# Shaping a minibinder against Ribonuclease P protein component 4

A single tryptophan sits among the arginines, leucines and tyrosines of a mostly helical site on Ribonuclease P protein component 4, from the DPANN group. The binder is a 74-residue miniprotein. All structures here are computed, and each outcome is judged from the modelled interface rather than measured.

Target sequence: MLKHAWKKIASERIAILFRQAEDAAKSGNLERATRYLFLARKLAMKYNLRFSREQRRKFCHKCYTWLQPGKNLEVRINSKLKAVEYICKSCGHINRYPYIKEKKAKKQVHQSEKTKK

Starting binder: MSISVEDALAAEDAEIDSLFLEMILSDNEEEMEEKFRKVKAKVRERARKGEISEKAAEDFLQVAEDFYEAVKSR

The two are predicted to dock like this:
Amino acid sequence: MLKHAWKKIASERIAILFRQAEDAAKSGNLERATRYLFLARKLAMKYNLRFSREQRRKFCHKCYTWLQPGKNLEVRINSKLKAVEYICKSCGHINRYPYIKEKKAKKQVHQSEKTKK
Amino acid sequence: MSISVEDALAAEDAEIDSLFLEMILSDNEEEMEEKFRKVKAKVRERARKGEISEKAAEDFLQVAEDFYEAVKSR
């Protein structure tokens, strides 16, 4: 059973690993980015930690490759499913993230928000 | 590029990964520095024995060093 203090330390170190992964991917080294992610996943499993929503969107959930805009990631809106799709060009998997709760509320209240542009 | 699938599989070394995780979890800089040295020594030892490829060893060392520097500078 892990103590709360160790989970906090592990979470901080996972954040560092994610920052290192992002830097590597921006420099064109997606495989090193995926290596940092692999270590972060091992750490999370060891201490039963969950990634934040922001962290979970950084990688493909089928092949666990780091997803970098402009390299191996395509982002689309799927209005039929009311989801944002993060498409992994490396394996073709579609990682879907719902926006129904936010979009429905904004659709009812924010119908005019598009005119703010 | 980068590492092939076969090189990636050779780079999956559970013992080295575990030592690296111990370094990552150090709760003070003095312990982290000591564990960083242990990670480096183990990686070099395994490479010398032929238990991991030289390419995998260099990648492990670079990842460990990059992480250590990231923690020290922050």

Binder helix 1 lays F20, L21, I24 and L25 against a largely nonpolar surface that includes target L17, L39 and L43. Helix 3 meets target R32, R35 and Y36 and continues toward I16 and Q20. Every replacement is made in the binder, and each mutant is compared with the reference, the best design so far.

## 1. Mutant S2->N

Following S2->N, the complex shows essentially unchanged predicted binding. Binder S2, in the opening loop, hydrogen bonds to target E31, whereas asparagine keeps no steady contact. That bond appears to contribute little, and the starting design remains the reference.

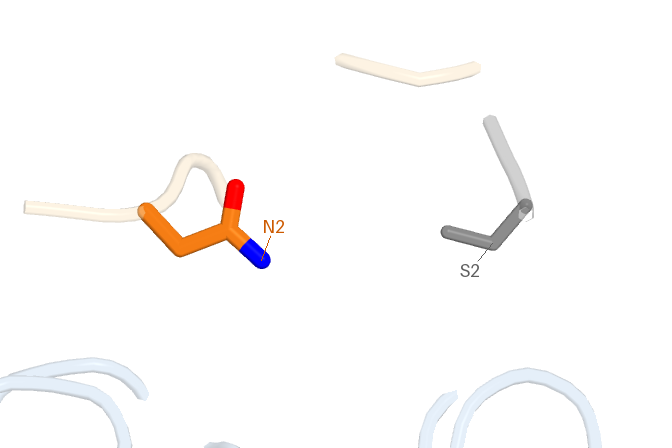
S2->N, with the old binder laid onto the new pose and no target residue near enough to draw; close-ups show old side chains in gray, new ones in orange and target residues in blue. These views use one predicted model apiece and draw its polar contacts as dashes; the text goes by what most predictions agree on, which may be fewer bonds.

## 2. Mutant I24->V + A70->N

In modelled binding, the I24->V + A70->N mutant is impaired. In the reference, I24 of helix 1 packs against target R13 and L17 and makes a backbone hydrogen bond to R13, while A70 of helix 3 rests on target Q20. The mutant cannot be placed with confidence, so its contacts are unknown and neither replacement can be singled out. Both are discarded.

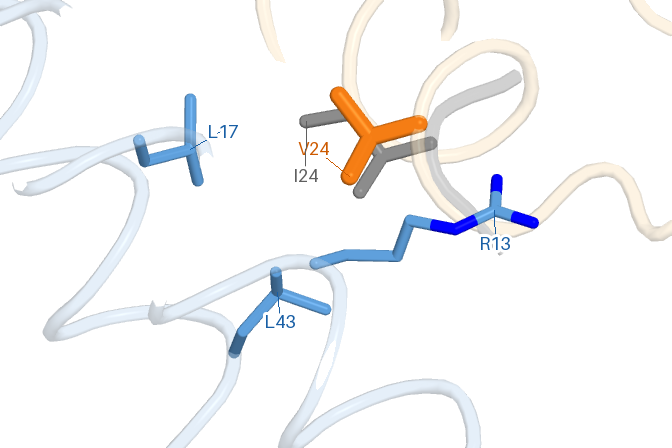
I24->V with target R13, L17 and L43.

## 3. Mutant D27->L

D27->L pushes predicted binding sharply upward. Binder D27, in the loop after helix 1, only grazes target W6 and I9. Leucine packs against W6, and its nonpolar side chain probably suits the indole ring much better than a carboxylate does. Elsewhere, binder V63 gains a backbone hydrogen bond to target Y36 and binder R74 meets target I16, while binder D17 loses its salt bridge to target K42. This mutant becomes the reference.

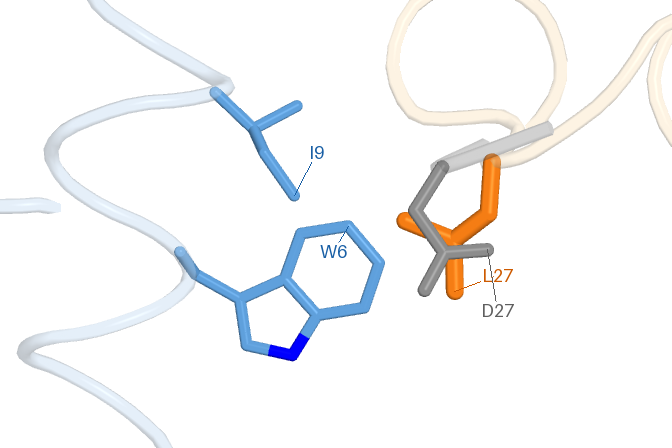
D27->L with target W6 and I9.

## 4. Mutant I24->W + F67->L

The effect of I24->W + F67->L on modelled binding is strongly unfavorable. Binder I24 now lies against target R13, L17 and L39, and F67 of helix 3 covers target R13, I16 and L17. Tryptophan may crowd this shared patch, or leucine may underfill it, but the mutant has no reliable pose with which to test either idea. The reference stands.

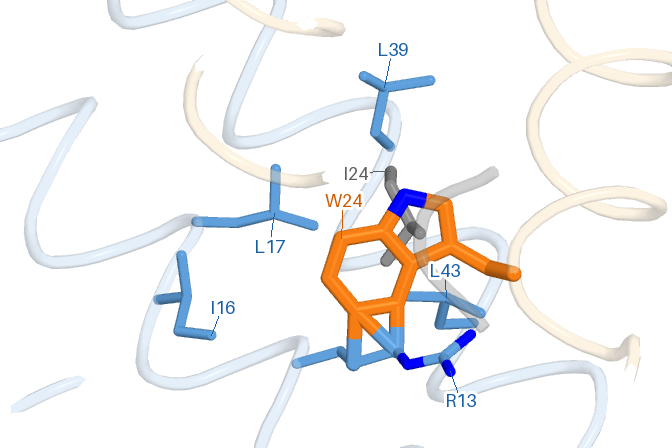
I24->W with target R13, I16, L17, L39 and L43.

## 5. Mutant I16->V + I24->V

Predicted affinity for I16->V + I24->V drops steeply. Binder position 16, in helix 1, has no steady target contact with either side chain. V24 holds on to target R13 but, being one carbon shorter, loses L17 and L39. That lost packing is a plausible cause, although an effect of V16 within the binder cannot be excluded. Binder D17 regains target K42 and binder L27 reaches target I9, yet the pair is rejected.

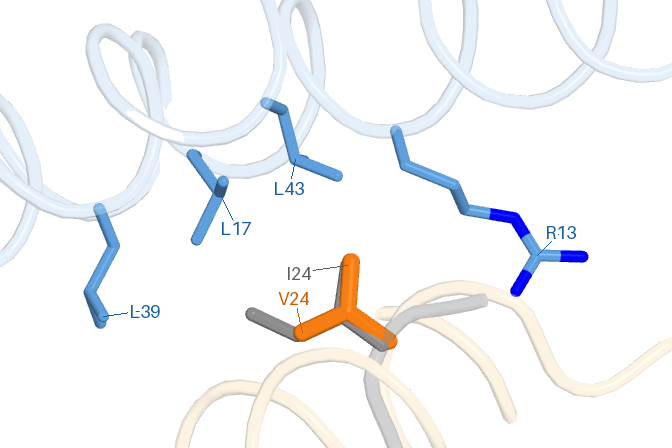
I24->V with target R13, L17, L39 and L43.

## 6. Mutant A8->P

After A8->P, computed binding is about the same. Neither alanine nor proline at this binder loop position makes lasting contact with the target. The loop seems to tolerate the stiffer backbone, and the reference is retained.

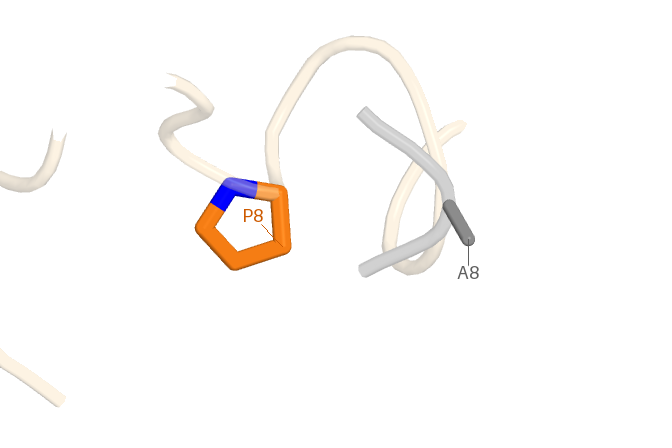
A8->P, with the old binder laid onto the new pose and no target residue near enough to draw.

## 7. Mutant D17->Q

The D17->Q mutant is predicted to bind less well. Both side chains pack from helix 1 against target F38, and a like-charge approach between binder R74 and target R19 disappears, so the contacts do not explain the decline. Removing a negative charge near target R35 and K42 may be the cost. D17 stays.

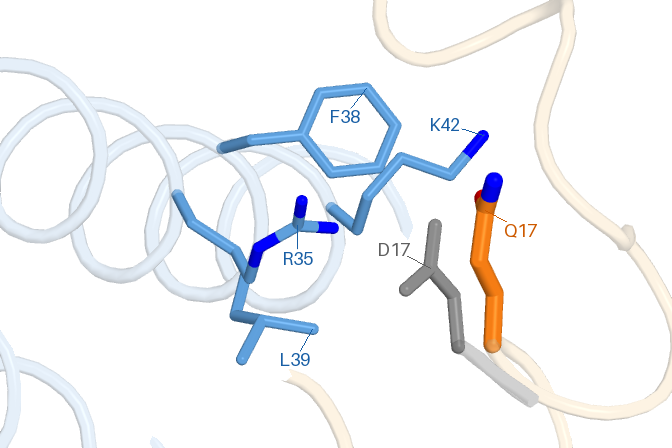
D17->Q with target R35, F38, L39 and K42.

## 8. Mutant D66->P

D66->P moves modelled binding downward. Both residues only brush the target, near Q20 and Y36, but proline lacks the amide hydrogen a helix needs and may distort helix 3. Consistent with this, binder D59 and Q62 both lose target R32, and binder I24 loses target L39. New packing of binder L27 on target I9 and binder V71 on target I16 evidently does not compensate, and D66 is kept.

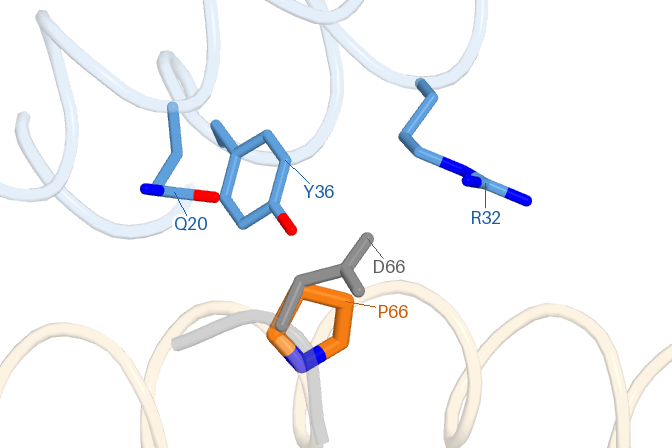
D66->P with target Q20, R32 and Y36.

## 9. Mutant A70->V

A70->V has an unfavorable effect on predicted binding. Valine keeps alanine's contact with target Q20 and adds target I16. Binder D17 also recovers its salt bridge to target K42, and binder R74 moves away from the like-charged target R19. These apparent gains leave the outcome unexplained, though beta-branched valine is generally less suited to a helix than alanine. The reference keeps A70.

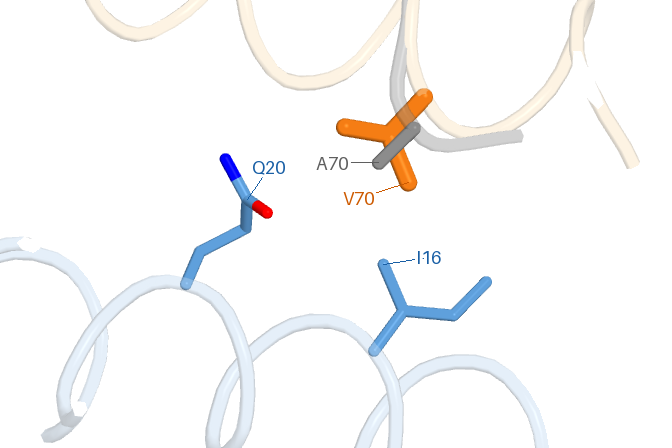
A70->V with target I16 and Q20.

## 10. Mutant F60->L

Predicted affinity for F60->L stays about the same. Leucine packs from helix 3 against target R35, as phenylalanine does, while binder A70 slips off target Q20. An aromatic ring alone seems to offer little advantage here. The replacement is not adopted.

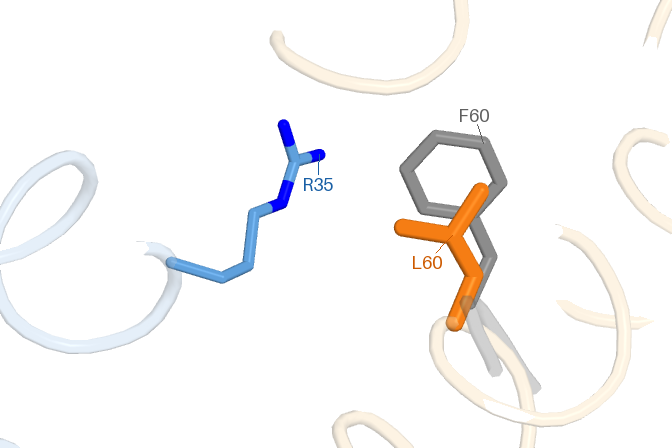
F60->L with target R35.

## 11. Mutant V63->M

Following V63->M, the complex shows greatly improved predicted binding. Methionine, in helix 3, has the same partners as valine: it packs against target R32, R35 and Y36 and keeps the backbone hydrogen bond to Y36. Binder L21 also gains target L39. The long, flexible side chain may fit more closely between the arginine stems and the tyrosine ring. This mutant is the new reference.

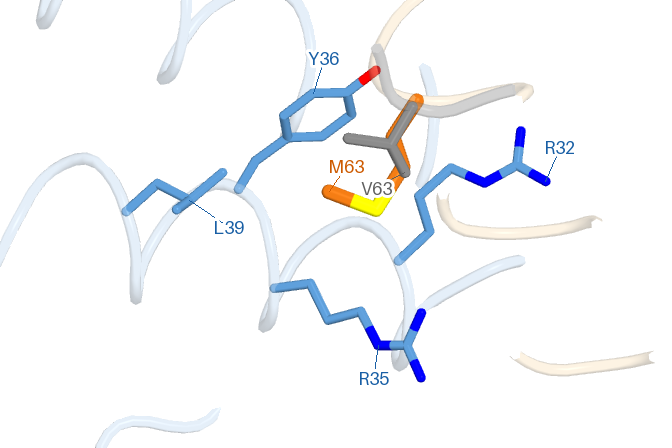
V63->M with target R32, R35, Y36 and L39.

## 12. Mutant F20->A

In computed binding, the F20->A mutant is impaired. Binder F20 packs from helix 1 against target L39, which alanine scarcely reaches. Removing the ring probably leaves a nonpolar gap, and a new contact between binder V71 and target R13 does not offset it. F20 is retained.

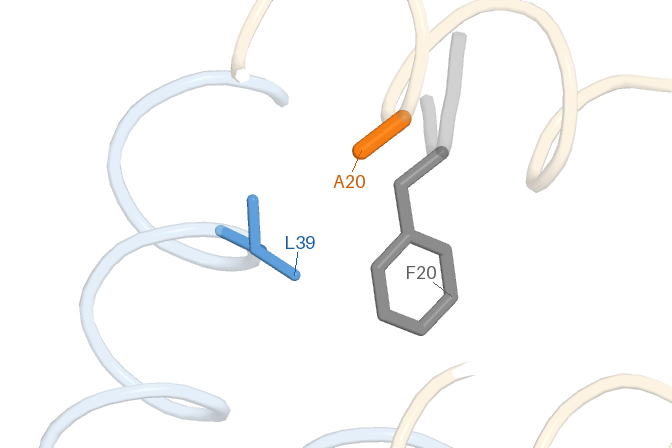
F20->A with target L39.

## 13. Mutant S26->W + F60->D

S26->W + F60->D sends predicted binding sharply downward. In the binder loop, W26 keeps serine's backbone hydrogen bond to target R13 and adds packing against it. D60 forms a salt bridge with target R35, which F60 now only skims. These added contacts do not account for the loss. Either replacement might disturb the binder's own structure, and both are discarded.

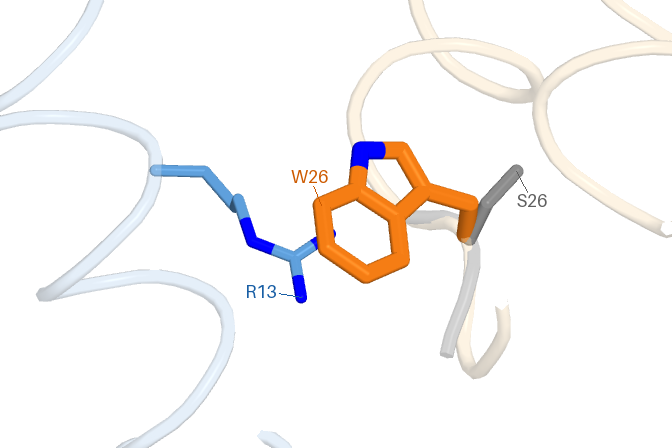
S26->W with target R13.

## 14. Mutant L9->G + F60->Y

The modelled effect of L9->G + F60->Y is favorable. Binder L9, in the opening loop, has no steady target contact, and glycine only grazes target R35. Y60 goes beyond the light touch of F60, both packing against R35 and hydrogen bonding to it. Binder E12 also gains packing and a salt bridge with R35, while binder D66 loses a salt bridge with target R32.

Tyrosine's hydroxyl may engage the arginine while glycine frees the loop to bring in E12, but their contributions cannot be separated. Both enter the reference.

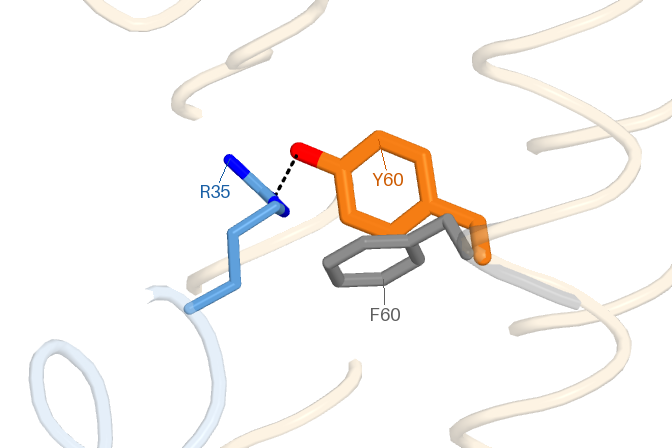
F60->Y with target R35.

## 15. Mutant D17->Y

Predicted affinity for D17->Y goes down. Binder D17 now forms a salt bridge with target R35, which tyrosine trades for packing on R35, F38 and L39. Binder E12 loses its hold on R35, and binder M63 loses its backbone hydrogen bond to target Y36. Since neutral glutamine also does worse, this position probably benefits from a negative charge. D17 stays.

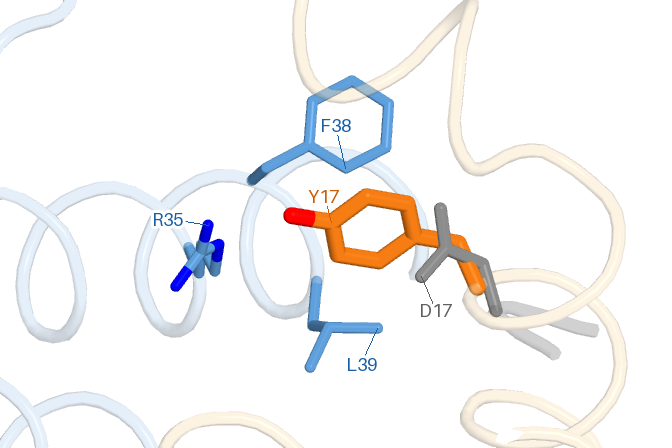
D17->Y with target R35, F38 and L39.

## 16. Mutant M63->L

With M63->L, the complex shows impaired predicted binding. Leucine preserves methionine's contacts with target R32, R35 and Y36. Binder A70 regains target Q20, but binder E12 loses its packing and salt bridge with R35. Methionine outperforms both valine and leucine, which suggests that an unbranched chain fits this spot best. M63 is kept.

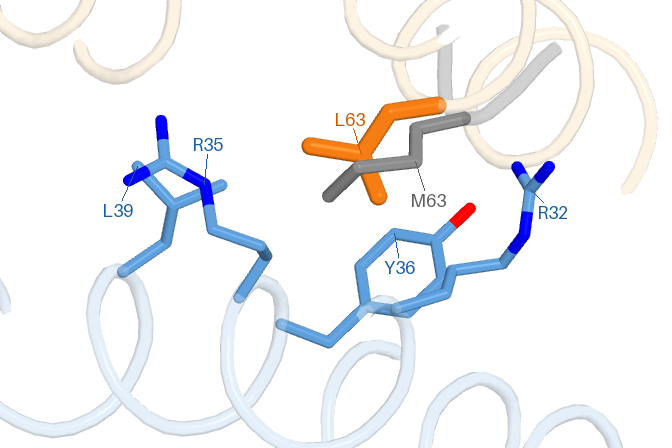
M63->L with target R32, R35, Y36 and L39.

## 17. Mutant E6->D

E6->D leaves computed binding about where it is. Neither acid at this binder loop position has a steady target contact, so shortening the side chain probably matters little. The reference is unchanged.

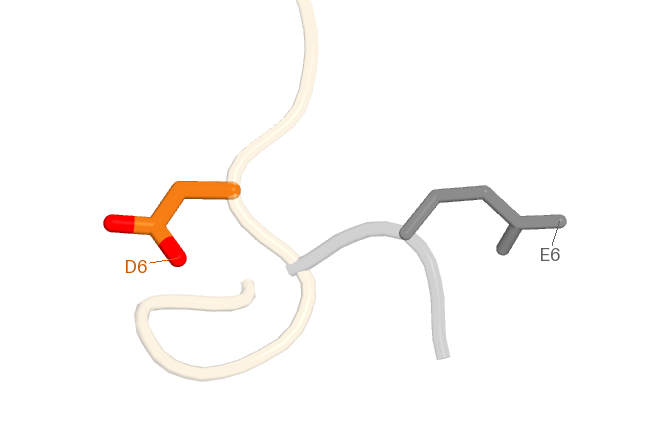
E6->D, with the old binder laid onto the new pose and no target residue near enough to draw.

## What the target wants from a binder

The best design is mutant 14, which carries L9->G + D27->L + F60->Y + V63->M. Its interface is modelled with confidence, and it is predicted to bind far better than the starting design.

Final binder: MSISVEDAGAAEDAEIDSLFLEMILSLNEEEMEEKFRKVKAKVRERARKGEISEKAAEDYLQMAEDFYEAVKSR

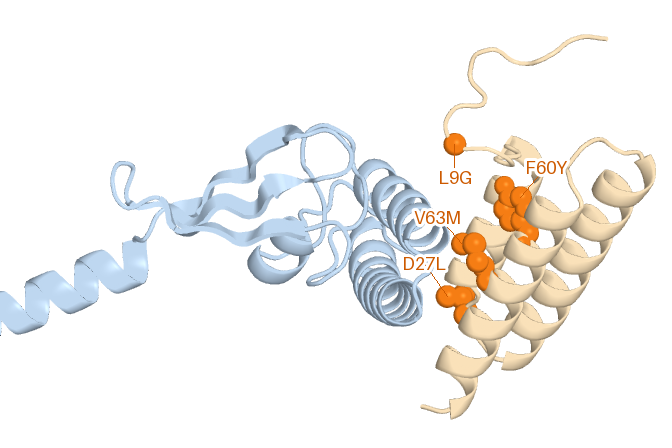
The final complex, with the target in pale blue, the binder in pale orange and side chains that differ from the start as orange spheres.

The predictions favor continuous nonpolar cover from helix 1 and the following loop. A large side chain at binder position 20 covers target L39, while L21 and L25 extend the packing to target L43 and Y47. Leucine at binder position 27 suits target W6. Binder I24 and F67 meet at target L17, and the backbones of binder I24 and S26 hold target R13. Every mutant altering I24 or F67 fares worse, although each carries two replacements.

Around target R32, R35 and Y36, the models favor flexible methionine at binder position 63, surrounded by polar partners for the arginines. Binder E12, D17 and D59 supply negative charge, and Y60, favored together with G9, supplies packing and a hydrogen bond.

The predictions argue against shrinking binder F20, neutralizing D17, placing branched side chains at 63 or valine at 70, and putting proline at 66 in helix 3. Added contacts alone do not ensure better modelled binding, and the replacements at binder loop positions 2, 6 and 8 make little difference.